Nanobody mutations and binding to a NifU N-terminal domain protein

The target was a NIF system FeS cluster assembly NifU N-terminal domain-containing protein from unclassified Acidobacteriota.

Target sequence: MFTQQLLDYFYNPRNAGELPSPAITTEATNPACGDILQLSVLVKDGMIEAVRFKAQGCVASVACGSILTEIAKGKTLAEAAQIKAEDLSNSLGGLPQHSRHAALLAIDALQTVIKSAQKTPRETP

Starting nanobody, numbered sequentially rather than by an antibody scheme: QVQLQESGGGLVQPGGSLRLSCAASGSISSDFVMGWYRQVPGKERELVATIFEDGETYFADSARGRFTISRGNAKNTVYLQMNNLKPEDTAVYYCWSVDLRGWYERTWGQGTQVTVSS

Structure prediction before any mutation:
């Protein structure tokens, strides 16, 4: 059912947690089930310098949030905006059909935080 | 705010059986994953068994076929039945949990020693 890669990211989530200010923290919610994925990103020189996640939902939501943070770190906002749900699924060795919503929620959370980061005035730390 | 208390460890001869228990207290939801890790001194903790929120189970290769995991009627207690124990099963066994509705914060018990020796 779940791959060993997915289970590894569930048992050993990378980048779990939240970043403090001046990092930007936003959430996405799946209204059908109430699952939530939160992302915190620190943007420096137009690039994602650091990223952390928190999830409420299911095993796959944890794994998808975790892998997303690894893929997004070090990318520009424009590059991160191109990350697709299929990329998350493939990186985890494939998602069961009942878990595909977790990848979609993760991408929604990423798009939300990118939009928020693009609206933030250029700040000198 | 979940607290975990293990019990049932001890000394047993090879081929013997033990039943470990883990009771969770505090804020517990229906989306509660519980399981067991074990640790031999000088090595990293290794997964033994998990019971997921929907009742599905998972076993590491070393435990498959010899161990079973189950929940009690109240669902805040988990049992690990260990049969046909071998000396290599000697370790500190830790109960482990995560509440999927609680922002994936892992909770560990204090550990219970299992020793398999002639």
């Amino acid at each position: 059912m779940f791959t060993q890669q997915l289970l590894d990211y569930f048992y050993n989530p990378r980048n779990a947690g939240e970043l403090p200010s001046p990092a930007i923290t936003t959430e996405a919610t799946n209204p059908a089930c109430g699952d939530i994925l939160q992302l915190s990103v620190l943007v420096k020189d137009g690039m994602i310098e650091a990223v952390r996640f928190k999830a409420q939902g299911c095993v796959a939501s944890v794994a998808c949030g975790s892998i997303l943070t690894e893929i997004a770190k070090g990318k520009t906002l424009a590059e991160a905006a191109q990350i697709k749900a299929e990329d998350l699924s493939n990186s985890l060795g494939g998602l069961p059909q009942h878990s595909r919503h977790a990848a979609l929620l993760a991408i929604d959370a990423l798009q939300t935080v990118i939009k928020s980061a693009q609206k933030t005035p250029r700040e000198t730390p | 705010q979940v607290q975990l208390q293990e019990s049932g460890g001890g000394l047993v001869q090879p081929g013997g059986s033990l039943r470990l228990s883990c009771a969770a207290s505090g804020s517990i939801s229906s989306d509660f994953v519980m399981g067991w890790y074990r640790q031999v001194p000088g090595k990293e903790r290794e997964l033994v068994a998990t019971i997921f929120e929907d009742g599905e189970t998972y076993f590491a290769d070393s435990a498959r076929g010899r161990f079973t995991i189950s929940r009690g009627n109240a669902k805040n207690t988990v049992y690990l039945q260990m049969n046909n124990l071998k000396p290599e099963d000697t370790a500190v066994y830790y109960c482990w949990s995560v509440d999927l509705r609680g922002w994936y914060e892992r909770t560990w018990g204090q550990g219970t020693q299992v020793t398999v020796s002639s």

All structures and binding effects described here were computed, and none should be taken as an experimental finding.

1. Carrying Y104L, the complex was predicted to be about as stable as the baseline, here the starting design. In the binder's CDR3, Y104 had hydrogen-bonded to the backbone of target F10 and Y11 and rested against F10, P13 and V62. Leucine kept only the V62 contact and added target F53, while binder R101 lost its backbone hydrogen bond to target Q56. The new hydrophobic contact may have offset the losses. The baseline kept its tyrosine.

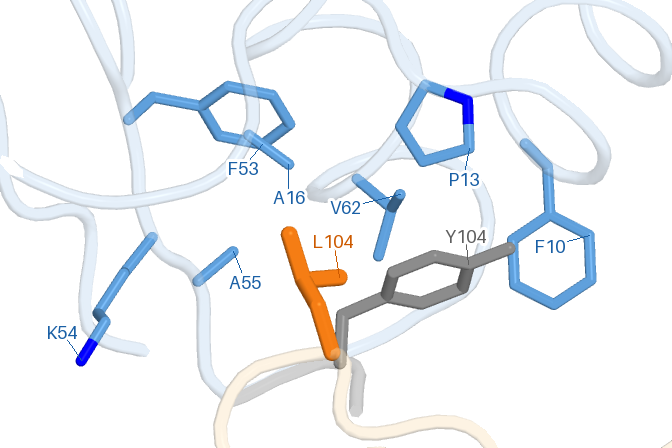
Y104L near target F10, P13, F53 and V62, with the old side chain in gray, the new one in orange and target residues in blue. Each close-up shows one of several predicted models, with close polar atoms joined by dashes; the text counts only contacts that most of the models share.

2. For the T50F variant, the predicted result was a loss of binding relative to the baseline. T50, in CDR2, had formed a hydrogen bond with Y11 on a target helix. Phenylalanine has no hydroxyl and needs much more room, so lost bonding or crowding could have been responsible. The variant could not be placed reliably on the target, and it was dropped.

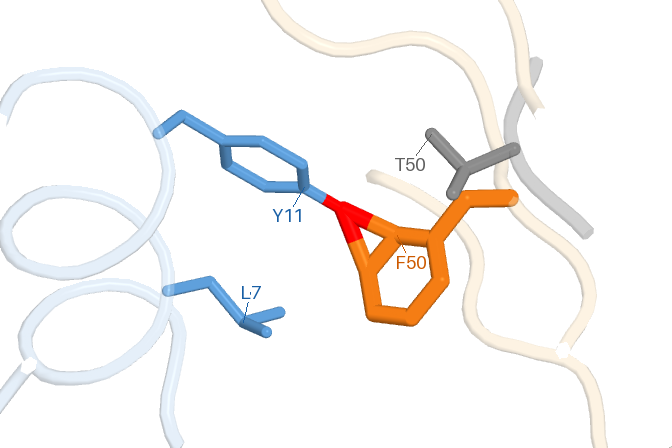
T50F beside target L7 and Y11.

3. According to the prediction, Y104V made the binder worse at holding the target. No dependable binding geometry emerged, and the mutation was discarded. Valine, like leucine, cannot make the tyrosine's side-chain hydrogen bonds, but it is also shorter. Since leucine had been tolerated, a plausible reading was that this position needed enough hydrophobic reach to meet target V62 and its neighbors.

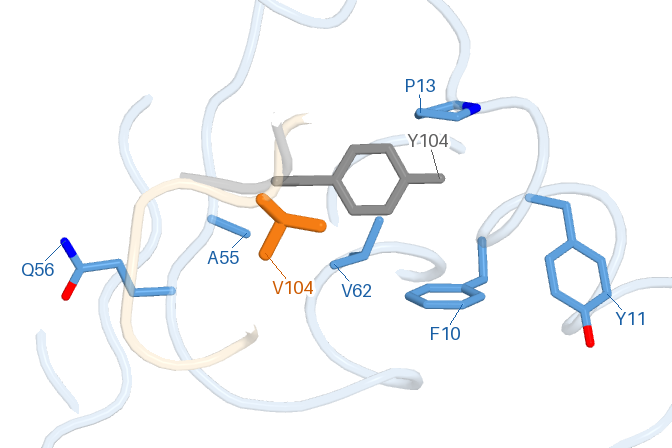
Y104V with target F10, Y11, P13 and V62.

4. The mutation V98K was made in CDR3, and the computed outcome was a large decline in binding. V98 had lain against the ring of target F10. Lysine would bring a long, charged side chain to that nonpolar contact, probably at the cost of shedding water without finding a charge partner. The bound arrangement was uncertain, and valine stayed.

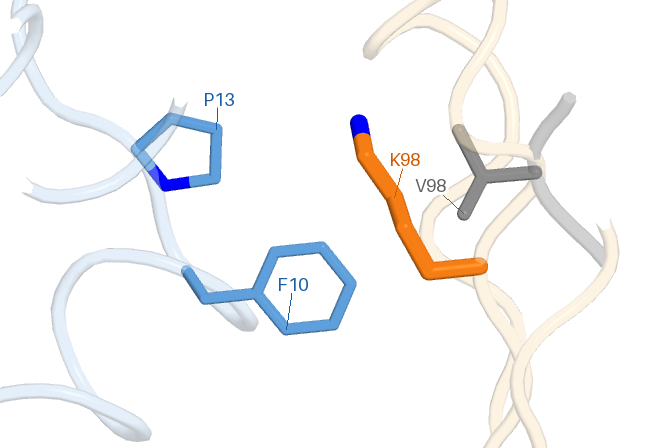
V98K near target F10 and P13.

5. With G102P and Y104R together, the modelled complex appeared less stable than the baseline. In CDR3, G102 had only grazed target Q56, whereas Y104 had met the largely nonpolar patch of target F10, P13 and V62. Proline could have restricted the loop, and arginine could have been a poor match for that patch. With no trustworthy model of the complex and neither mutation tested alone, the causes could not be separated. Neither was kept.

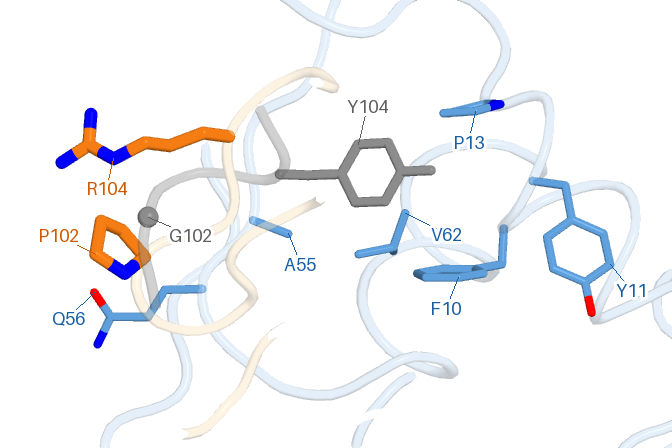
G102P and Y104R with target F10, Y11, P13, Q56 and V62.

6. The variant combining G102P and W103R showed a large predicted loss of binding against the baseline. Next to the glycine in CDR3, W103 had spread over the target's strand residues I36, K54, A55 and Q56. Arginine would replace that broad ring with a charged group near target K54. The larger loss than in variant 5, which shared the proline, hinted that the tryptophan mattered, although the mutation was not isolated and the variant's placement was unreliable. Both mutations were set aside.

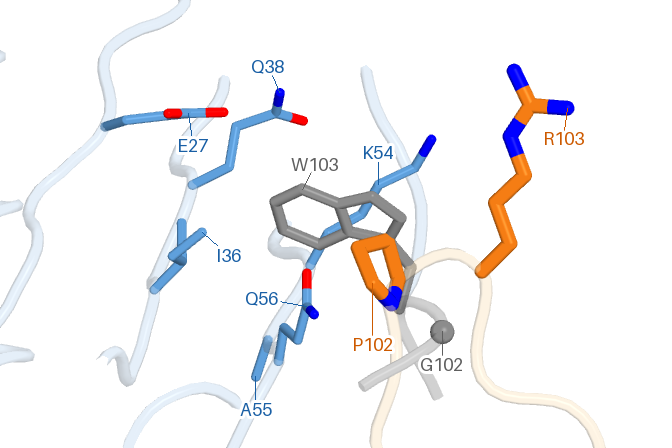
G102P and W103R with target I36, K54, A55 and Q56.

7. The prediction for V33K was a binder much worse at holding the target. V33, in CDR1, had touched target F10, the same ring contacted by binder V98. No clear binding mode was found, so the baseline was retained. The similar response to lysine at both positions suggested that the surroundings of target F10 tolerated charge poorly.

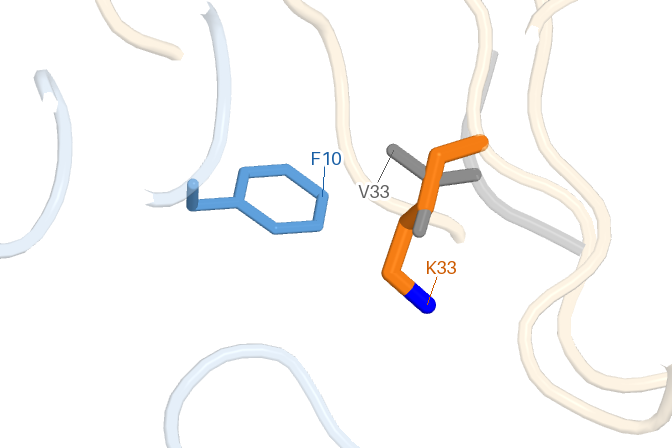
V33K beside target F10.

8. In CDR2, the mutation F52M brought a large improvement in predicted binding. F52 had pressed against target L7 and V59, whereas methionine only brushed L7, Y11 and V59. Elsewhere, binder Y58 gained contact with target F2 and a hydrogen bond to its backbone, while binder V98 lost contact with target F10. A flexible side chain in place of a rigid ring may have let CDR2 settle against the target's N-terminus, so that the benefit arose at a neighbor. This variant became the baseline.

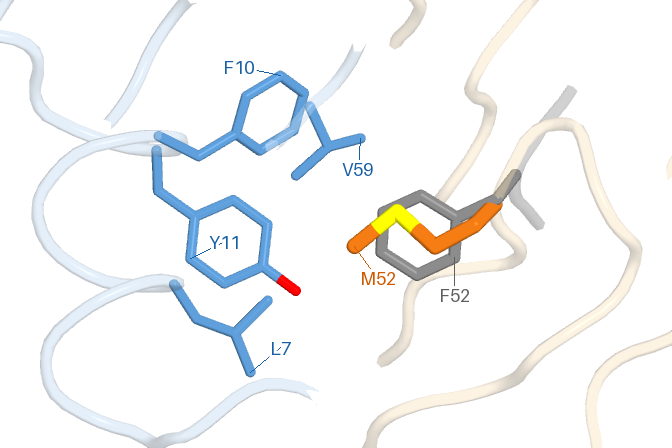
F52M with target L7, F10, Y11 and V59.

9. Once M52V was introduced, the computed complex appeared far less stable than the new baseline. Valine still made faint contact with target Y11 and V59 but no longer reached L7, and binder Y58 lost its hydrogen bond to the backbone of target F2. Simply shrinking the original phenylalanine was therefore an unlikely explanation for the previous gain. The position seemed to favor length together with flexibility, and methionine was kept.

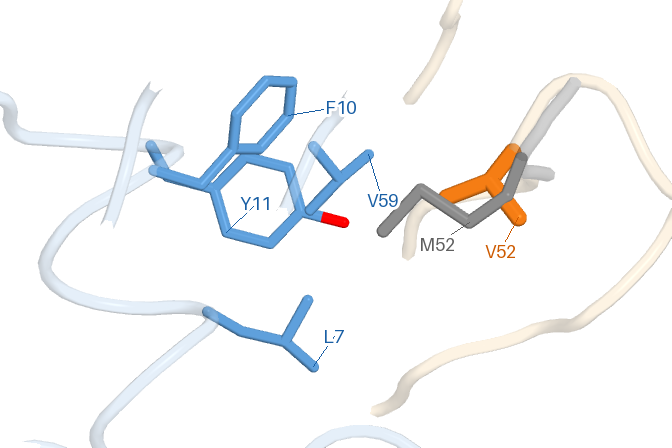
M52V with target L7, F10, Y11 and V59.

10. When binding was modelled for R106I, the result was a gain over the baseline. R106, in CDR3, had hydrogen-bonded to the backbone of target Y11, a residue that isoleucine only skimmed. However, binder V98 regained target F10, and binder Y104 formed a backbone-to-backbone hydrogen bond with target A55, while binder R101 lost its bond to target Q56. Giving up an exposed polar contact may have allowed the loop as a whole to seat better. R106I joined F52M in the baseline.

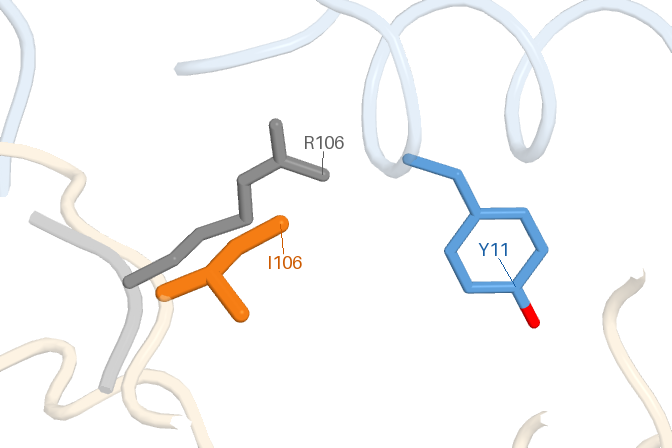
R106I beside target Y11.

11. Together, S30D and F32N were predicted to make the binder better at holding the target. Neither CDR1 position made a persistent target contact before or after mutation, so the contacts did not explain the gain. The more polar side chains might have influenced the loop's shape, but that remained speculation, and neither mutation could be credited alone. Both were carried into the baseline.

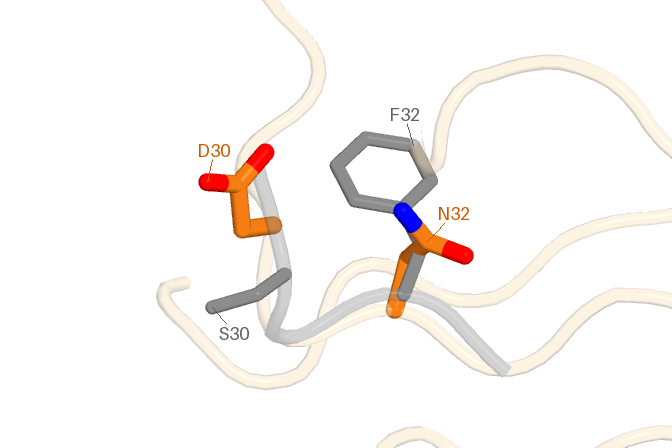
S30D and F32N, with no target residue close enough to be drawn.

12. The mutation G102N was made in CDR3, and predicted binding declined sharply. Glycine had lightly touched target A55 and Q56, and asparagine retained only the slight Q56 contact. Binder Y104 lost its backbone hydrogen bond to target A55, and binder L100 gained contact with target F10 as V98 lost it. Glycine permits backbone shapes that other residues resist, so the loop may have depended on it, which would also fit the losses in both proline variants. The glycine stayed.

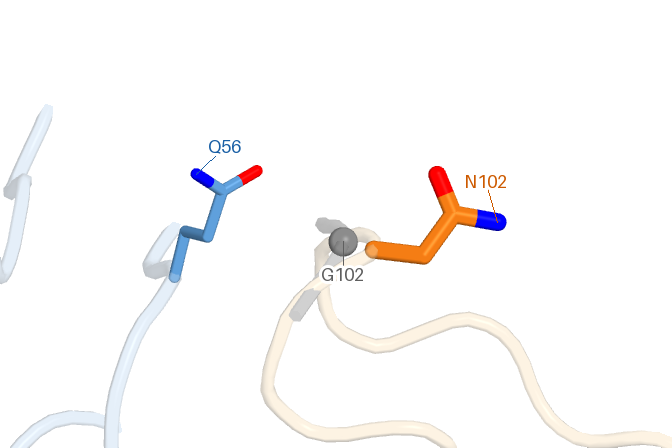
G102N beside target Q56.

13. Carrying Y58W, the complex was predicted to be much less stable than the baseline. In CDR2, Y58 had contacted target M1, F2 and L7 and hydrogen-bonded to the F2 backbone, whereas tryptophan lay against Q4 and L7. Binder M52 picked up target F2, and binder Y37 and R45 picked up target Y11, but binder T50 lost both its hydrogen bond and its packing with Y11. The larger ring seemed to shift the interface, and the new contacts did not appear to compensate. The mutation was not kept.

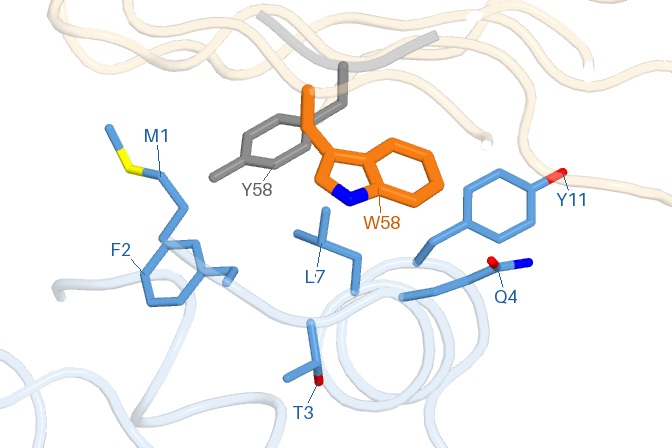
Y58W with target M1, F2, Q4, L7 and Y11.

14. For the variant with T50Y and Y58H, computed binding fell far below the baseline. Both mutations altered CDR2 residues that had combined packing with hydrogen bonding, T50 at target Y11 and Y58 at the target's N-terminus. Tyrosine at 50 might have crowded the site, as suspected for phenylalanine, and histidine at 58 might have been too short to reach the backbone of target F2. The geometry was too uncertain to tell, and the pair was discarded.

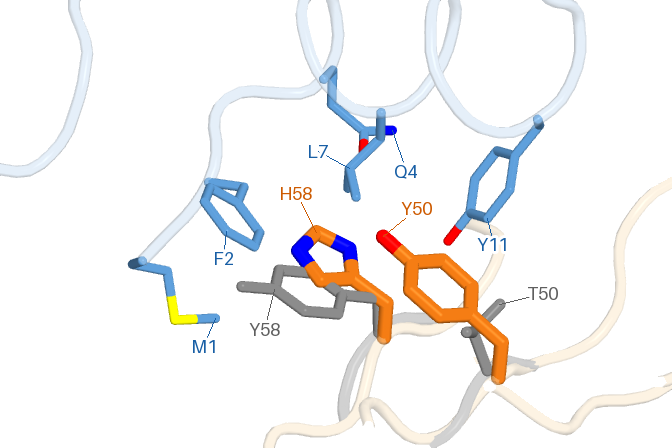
T50Y and Y58H, laid onto the earlier design's pose, with target M1, F2, L7 and Y11.

15. According to the prediction, V98T left the binder far worse at holding the target. Threonine is close to valine in shape and still contacted target F10. Yet binder T50 lost its hydrogen bond and packing with target Y11, and binder Y104 lost its bond to the Y11 backbone. New contacts from binder R45, L47 and M52 to target Y11, L7 and F2, respectively, suggested a shifted fit. Taken with V98K, this implied that even modest polarity was unwelcome at 98, and valine remained.

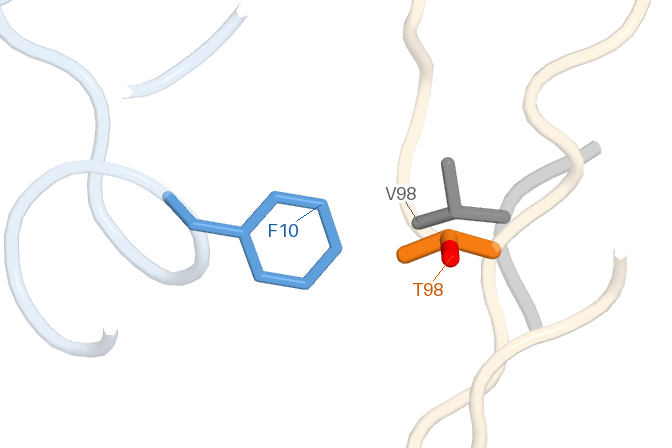
V98T beside target F10.

16. Two mutations were made, Y58S and I106F, and the modelled outcome was a steep decline in binding. Serine removed the CDR2 ring that had met target M1, F2 and L7, while phenylalanine added bulk in CDR3 where isoleucine had only skimmed target Y11. The loss of the tyrosine was a plausible cause, but the mutations were not separated and no reliable complex was obtained. Neither was adopted.

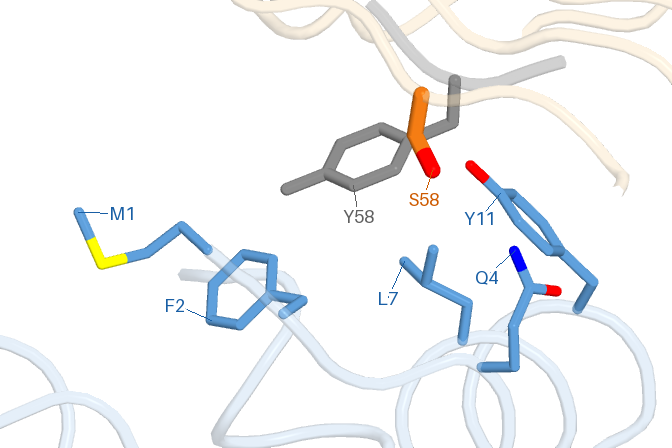
Y58S with target M1, F2, Q4, L7 and Y11.

The best design overall was variant 11, which carried S30D, F32N, F52M and R106I. It was predicted to bind far better than the starting nanobody, and its interface was modelled with confidence.

Final sequence: QVQLQESGGGLVQPGGSLRLSCAASGSISDDNVMGWYRQVPGKERELVATIMEDGETYFADSARGRFTISRGNAKNTVYLQMNNLKPEDTAVYYCWSVDLRGWYEITWGQGTQVTVSS

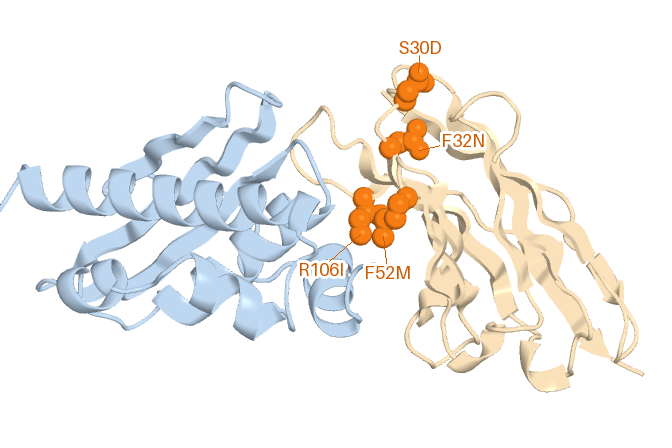
The final complex, with the target in pale blue, the binder in pale orange and the side chains that differ from the start as orange spheres.

The predictions favored a mostly hydrophobic surface around the target's helical F10 and Y11, supplied by binder V33, L47, W96 and V98, with a small hydroxyl-bearing T50 bonding to Y11. Binder Y58 held the target's N-terminus through its ring and a hydrogen bond, apparently helped by a long, flexible methionine at 52. In CDR3, L100 met target G57 and C58, and the broad ring of W103 covered the target's strands. Position 104 suited a side chain with hydrophobic reach toward target V62, either tyrosine or leucine. Glycine was favored at 102, isoleucine over arginine at 106, and D30 with N32 as a pair.

The predictions argued against charge at binder position 33, charge or polarity at 98, aromatic bulk at 50, valine at 52 or 104, and the tested replacements for Y58 and G102. The favored mutations all lay at the edge of the interface or outside it, leaving the residues of its aromatic and aliphatic core unchanged.